The target is a bacterial YfiR family protein, possibly a single domain of it.

Target sequence: MRAAFVLNFLKFAEWPTATPADSASALIIAALGTDAQSAALQAGLDGKEIQGRRITVRVFQDAEQWRREGKGCQALFITPSAAETWAELRAEIAGQPVLTICESPGFCEQGGMINLYEDDHRIRFEANPAAADQAGLKLRSTLLTLATIVKTKGGK

Starting nanobody, numbered sequentially: QVQLVESGGGSVQAGGSLRLSCAASGQTDDIVTVGWFRQAPGKEREGVAALSGWSGKAYYADSVKGRFTVSLDNAKNTVYLQMNSLKPEDTALYYCAAETFDGLGGSSSYKYDYWGQGTQVTVSA

Backbone model:
Amino acid sequence: MRAAFVLNFLKFAEWPTATPADSASALIIAALGTDAQSAALQAGLDGKEIQGRRITVRVFQDAEQWRREGKGCQALFITPSAAETWAELRAEIAGQPVLTICESPGFCEQGGMINLYEDDHRIRFEANPAAADQAGLKLRSTLLTLATIVKTKGGK
Amino acid sequence: QVQLVESGGGSVQAGGSLRLSCAASGQTDDIVTVGWFRQAPGKEREGVAALSGWSGKAYYADSVKGRFTVSLDNAKNTVYLQMNSLKPEDTALYYCAAETFDGLGGSSSYKYDYWGQGTQVTVSA
């Protein structure tokens, strides 16, 4: 069930590069933090496919390990235990087409692209399409109609 | 498309136990929430329990809290409702329902998109 959200986020995001090699290459999701959420994400998504591209989830203990070993991902999932590192990570990936996903209040206001939250015992999500656009990603209208739209605090 | 099939209903005496199963098939990767509902004759359908797909938390109606437990078997795509200490008031047709990603509304009502046909639970005094 956790996989359903991330599968659909990947399905309705468009990355700027579209060569035949890119279309056949894996979709690499970097999961930052060793929380149970990262393990569940890997178990639910590893080996699944979106539009012919196989999904690979790589789990990193912290931002330092990700910097050494995890660059080149198409999506970055930041667990709650790693959420405080977002400000540094945002600067490091600025302008790169990396889909950013978190479940920590304020993530989208701080320039994150997708943030999951609970409302009335149901899971919902925020989207920041301006942040995605600035990174060269397009969030499809199908996804945006299901989201609460959020802007970066301070108008960026 | 998602198909849901309930099983495990039956007749039991008060104080007894039953375990209901909800087997999901089809596009099960799109399921974000599974809920259990019941409808007694002449009454409105009411929510009994739900299992959140993201948090893994279970939610229960006050009338069943402490007696009913919902759980998931990912390998079988099956959600269970364990019903203990059953009372005659628990007699109803029990349904499972699924909310899918496409059924999420930004600010609209929370809807379950797919429903099973139901399984009867009868609790005699």
């Amino acid at each position: 069930m956790r996989a359903a959200f991330v599968l659909n986020f990947l399905k309705f995001a468009e990355w700027p590069t579209a060569t035949p090699a890119d279309s056949a290459s894996a979709l690499i999701i970097a999961a930052l933090g060793t929380d149970a959420q990262s393990a569940a994400l890997q178990a639910g998504l590893d080996g699944k496919e979106i539009q012919g591209r196989r999904i690979t989830v790589r789990v990193f203990q912290d931002a330092e390990q990700w910097r050494r070993e995890g660059k080149g991902c198409q999506a970055l999932f930041i667990t709650p235990s790693a959420a405080e590192t977002w400000a540094e990570l945002r600067a490091e990936i600025a302008g790169q087409p990396v889909l950013t996903i978190c479940e920590s209040p304020g993530f989208c206001e701080q320039g994150g692209m997708i943030n999951l939250y609970e409302d009335d015992h149901r899971i919902r999500f925020e989207a920041n399409p301006a942040a995605a656009d600035q990174a060269g990603l397009k969030l499809r209208s199908t996804l945006l109609t299901l989201a609460t739209i959020v802007k970066t605090k301070g108008g960026k | 498309q998602v198909q849901l099939v309930e099983s495990g209903g039956g007749s039991v005496q008060a104080g007894g136990s039953l375990r209901l199963s909800c087997a999901a098939s089809g596009q099960t990767d799109d399921i974000v929430t599974v809920g259990w509902f019941r409808q007694a004759p002449g009454k409105e359908r009411e929510g009994v329990a739900a299992l959140s797909g993201w948090s893994g938390k279970a939610y229960y109606a006050d009338s069943v809290k402490g007696r009913f437990t919902v759980s998931l078997d990912n390998a079988k795509n099956t959600v269970y409702l364990q019903m203990n200490s059953l009372k005659p008031e628990d007699t109803a047709l029990y349904y499972c329902a699924a909310e899918t990603f496409d059924g999420l509304g930004g600010s609209s009502s929370y809807k379950y998109d797919y429903w099973g046909q139901g399984t009867q639970v009868t609790v005699s005094a």

All structures, and all judgements of whether a mutation strengthens, weakens or preserves binding, are computed rather than measured.

Problem 1. Binder D29 lies in CDR1, and its contacts are unknown because the starting design cannot be placed reliably on the target. Is D29→L expected to increase affinity?

Solution. No; a decrease is expected, so the start remains the working design. This candidate cannot be placed either, leaving no contacts to explain the result.

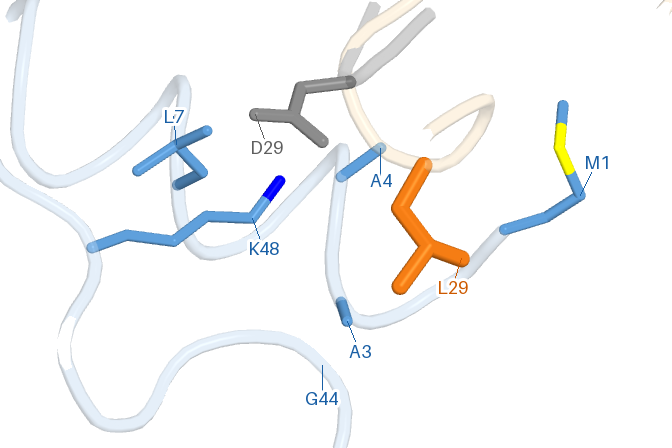
D29→L, with the old side chain gray, the new one orange and target residues, including M1, L7 and K48, blue. These views use one predicted model apiece and draw its polar contacts as dashes; the text follows the consensus of the predictions, so the two can differ.

Problem 2. Binder G106, in CDR3, likewise has no known contacts. How does G106→K alter recognition of the target?

Solution. Predicted recognition improves greatly, and this becomes the working design. The nanobody now adopts a well-defined pose, yet K106 makes no lasting contact with the target. Replacing a flexible glycine may restrain CDR3, but the contacts do not explain the gain.

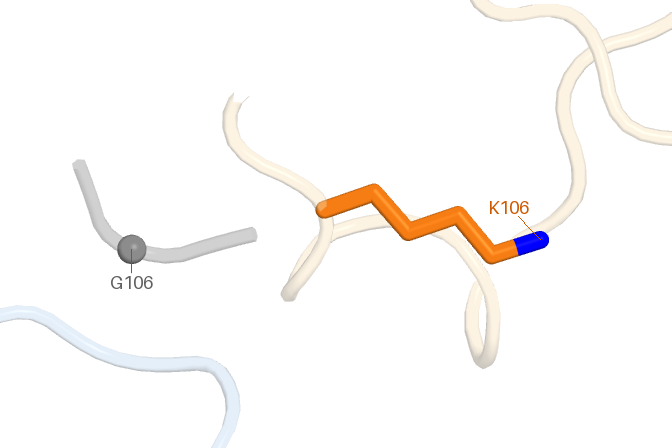
G106→K, with the two designs superimposed and no target residue near enough to draw.

Problem 3. Binder F101, in CDR3, nestles among target F5, N8, F9, F125, L143 and L146. How does F101→I fare against the working design?

Solution. It is predicted to fare far worse and is discarded. The pose becomes uncertain, probably because a smaller, branched side chain cannot fill this largely hydrophobic pocket as the ring does.

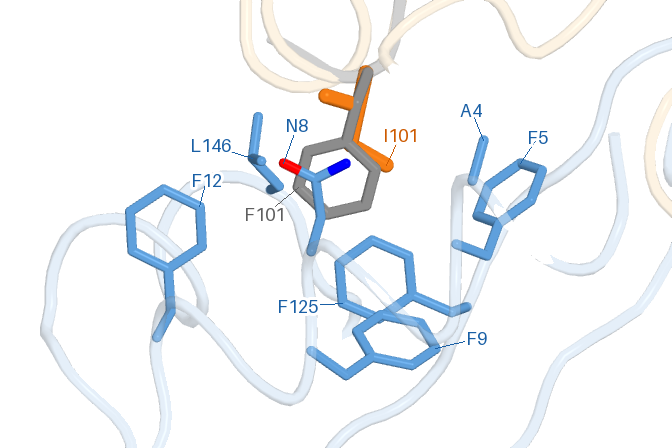
F101→I among target residues including F5, N8, F9, F125 and L146.

Problem 4. Binder E99, in CDR3, forms salt bridges with target R122 and R124. Does E99→Q send binding up, down or leave it flat?

Solution. Predicted binding goes down, so E99 stays. Q99 only grazes target R122, and binder L104 stops resting against target R124, although binder L51 gains contact with target M1. Glutamine has a similar shape but no charge, which suggests that the salt bridges matter.

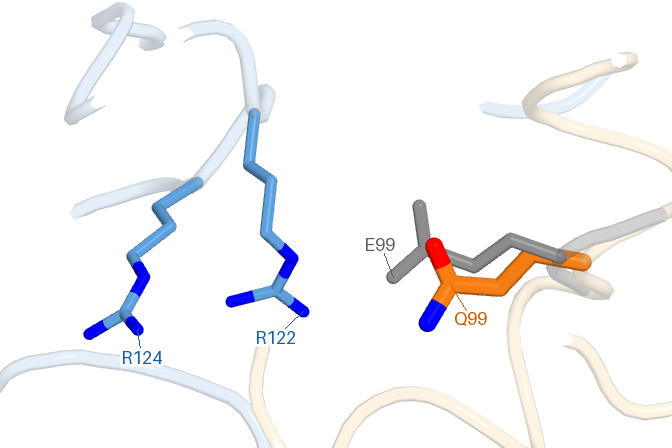
E99→Q beside target R122 and R124.

Problem 5. Binder G53, in CDR2, shares a backbone-to-backbone hydrogen bond with target R2. Is G53→L expected to increase affinity?

Solution. Yes, a large increase is expected, and the mutation is kept. L53 retains a backbone bond to R2 and lies against target M1. Binder T28 and N74 also engage M1 as binder L72 releases it, and binder K57 forms a salt bridge with target E118. Covering the hydrophobic methionine plausibly helps secure the target's N-terminal end.

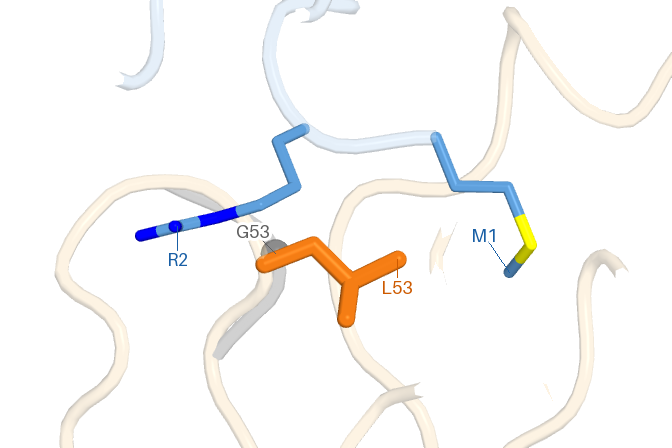
G53→L beside target M1 and R2.

Problem 6. Binder V34, in CDR1, makes no consistent target contact. How does V34→M alter recognition?

Solution. Predicted recognition is essentially unchanged, and V34 stays. M34 reaches target M1, and binder L72 regains its contact there. M1 is already well surrounded, so further cover may add little.

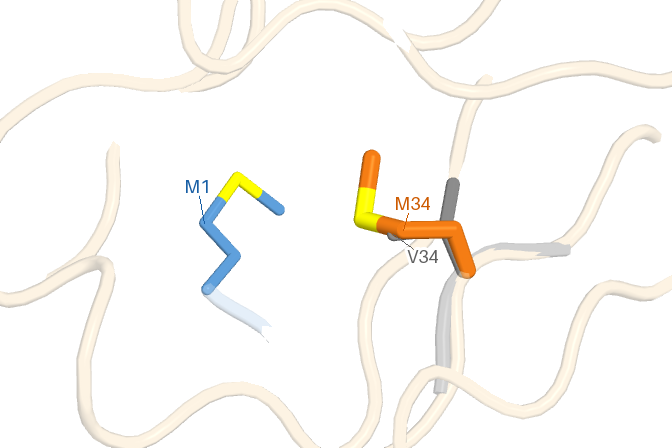
V34→M near target M1.

Problem 7. Binder L53 touches target M1 and hydrogen-bonds through its backbone to target R2. How does L53→Y fare against the working design?

Solution. It fares far worse in the prediction, so leucine remains. No reliable pose emerges. Since leucine outperforms both glycine and tyrosine, this CDR2 site seems to suit a medium aliphatic side chain, with too little room for a long, rigid ring.

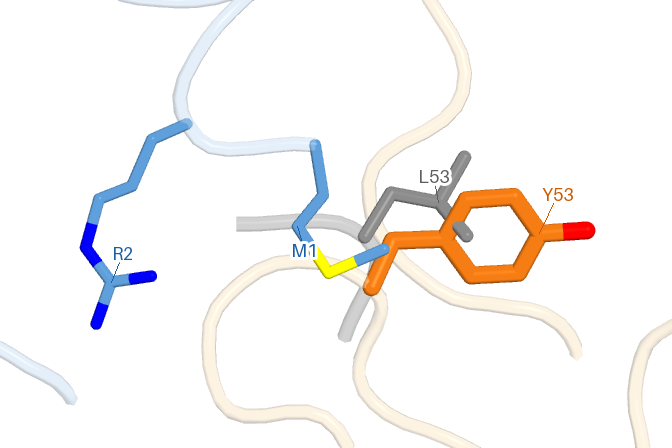
L53→Y beside target M1 and R2.

Problem 8. Binder T28, in CDR1, rests against target M1. Up, down or flat: how does T28→V affect binding?

Solution. Predicted binding is about flat, and T28 is retained. Valine is similar in size and makes the same contact, so threonine's hydroxyl appears dispensable.

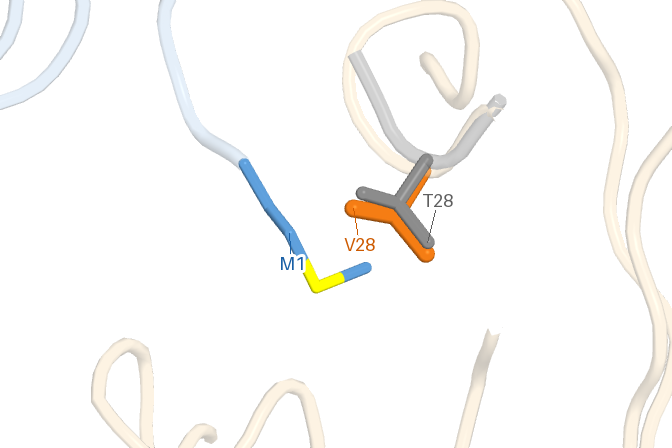
T28→V near target M1.

Problem 9. Binder E99 still pairs with target R122 and R124. Is E99→M expected to increase affinity?

Solution. No; a large decrease is expected, and the candidate is dropped. Its placement on the target is uncertain. Both neutral replacements fall short of glutamate, supporting the inference that these arginines favor a negative partner.

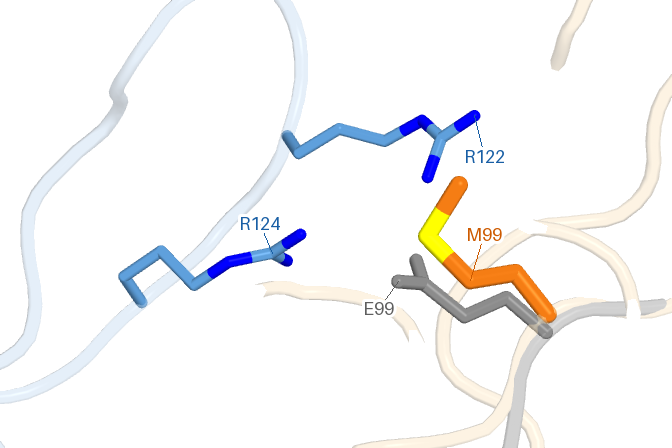
E99→M, with the two designs superimposed, beside target R122 and R124.

Problem 10. Binder F101 occupies the pocket of target F5, N8, F9, F125, L143 and L146. How does F101→L alter recognition?

Solution. Predicted recognition worsens sharply, so F101 stays. Like isoleucine, leucine leaves the pose unresolved. Hydrophobicity alone seems insufficient where a flat ring can meet the target's phenylalanines.

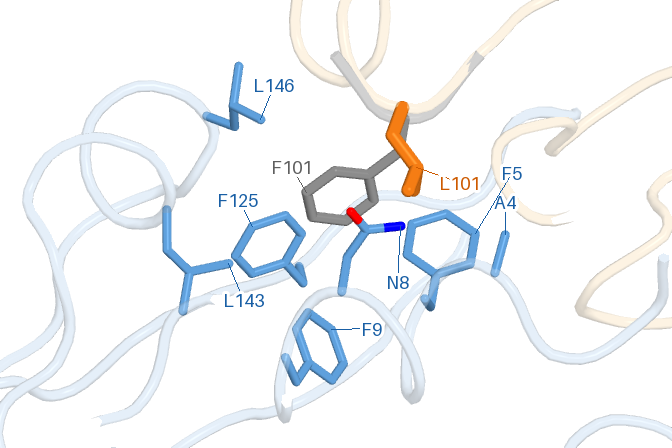
F101→L, with the two designs superimposed, among target residues including F5, F9, F125, L143 and L146.

Problem 11. Binder S55, in CDR2, just brushes target R2. How does S55→K fare against the working design?

Solution. It is predicted to fare about equally and is not adopted. K55 forms a salt bridge with target E103 and lies along target I123. However, binder K57 loses its bridge to target E118, and binder D29 no longer packs against target K48. The gains and losses may cancel.

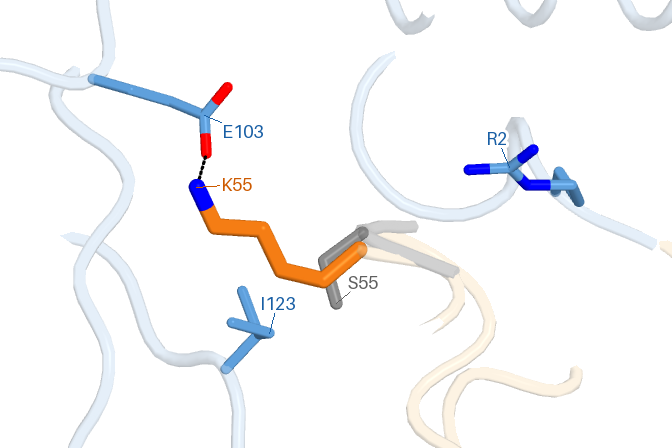
S55→K with target R2, E103 and I123.

Problem 12. Binder D29, in CDR1, now touches target L7 and K48, forming a salt bridge with the latter. Up, down or flat: how does D29→W affect binding?

Solution. Down, by prediction, so D29 remains. Tryptophan keeps the L7 contact but loses K48. Leucine was also unfavorable here, suggesting that charge is worth more than hydrophobic bulk.

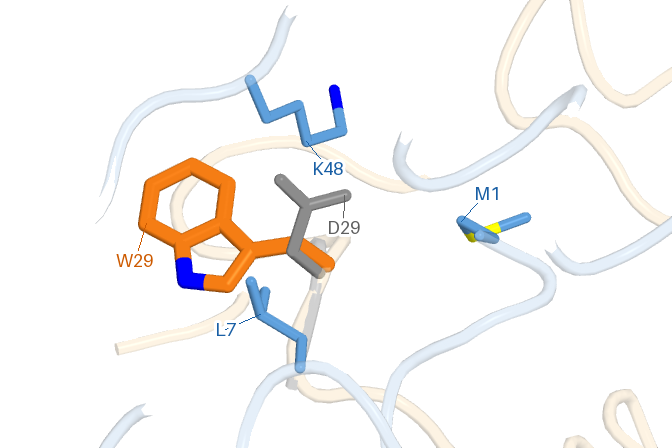
D29→W with target M1, L7 and K48.

Problem 13. Binder Y112, in CDR3, lies against target R122 and hydrogen-bonds to it. Is Y112→R expected to increase affinity?

Solution. No; a steep decrease is expected, and tyrosine is kept. The candidate has no dependable pose. It probably suffers both from losing the tyrosine's interactions and from placing a positive charge beside R122.

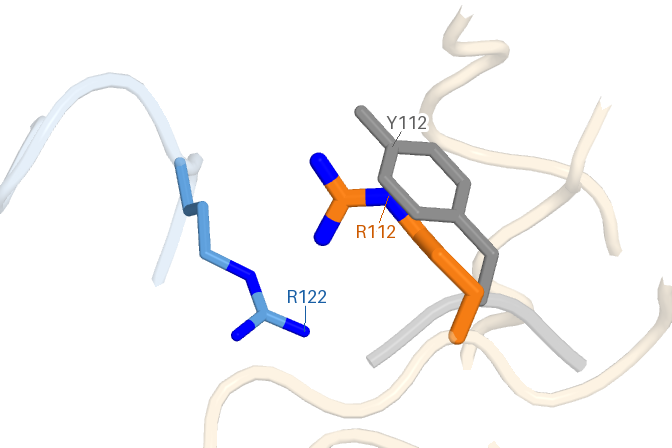
Y112→R beside target R122.

Problem 14. Binder F101 still contacts target F5, N8, F9, F125, L143 and L146. How does F101→I alter recognition now that the working design carries L53?

Solution. Predicted recognition again worsens greatly, and the mutation is rejected. The pose is once more uncertain, so the added contacts around target M1 apparently cannot compensate for the missing ring.

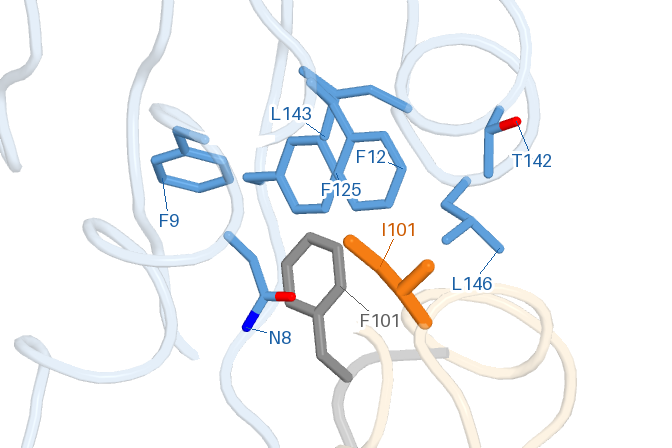
F101→I among target residues including N8, F9, F125, L143 and L146.

Problem 15. Binder S52, in CDR2, makes only glancing contact with target I123. How does S52→L fare against the working design?

Solution. It is predicted to fare better and is carried forward. L52 fits against target E118, H121, R122 and I123. Binder Y59 now packs against E118, while binder G103 and K106 gain backbone hydrogen bonds to R122. Leucine probably fills a gap, helping CDR2 and CDR3 settle along this stretch of the target.

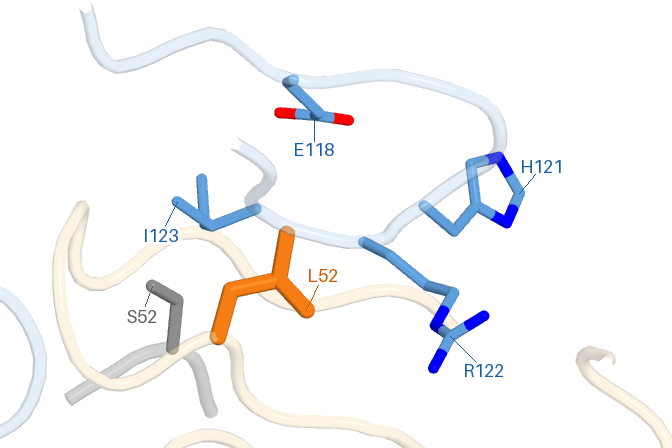
S52→L with target E118, H121, R122 and I123.

The best design overall combines G106→K, G53→L and S52→L. Its interface is confidently modelled, and it is predicted to bind far better than the start.

Final sequence: QVQLVESGGGSVQAGGSLRLSCAASGQTDDIVTVGWFRQAPGKEREGVAALLLWSGKAYYADSVKGRFTVSLDNAKNTVYLQMNSLKPEDTALYYCAAETFDGLGKSSSYKYDYWGQGTQVTVSA

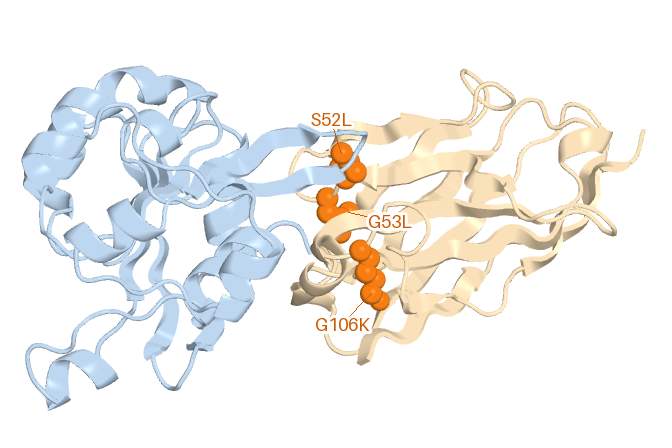
The final complex, with the target pale blue, the binder pale orange and side chains that differ from the start as orange spheres.

The predictions favor phenylalanine at binder position 101, in the pocket around target F5, F9 and F125. They also favor leucine at 53 against target M1, and at 52 against target E118 and H121 to I123. Acidic side chains suit binder positions 99 and 29, opposite target R122 and K48 respectively. Lysine is preferred to glycine at 106, perhaps for loop shape, and tyrosine to arginine at 112, although Y112 is not among the final design's contacts. Binder W54 sits in a broad site that includes target F5, F77, E103 and L116, but no mutation tests its contribution.

The predictions argue against aliphatic replacements at binder position 101, tyrosine at 53, neutral residues at 99 or 29, and arginine at 112. Extra contacts at 34 or 55 bring no clear predicted gain.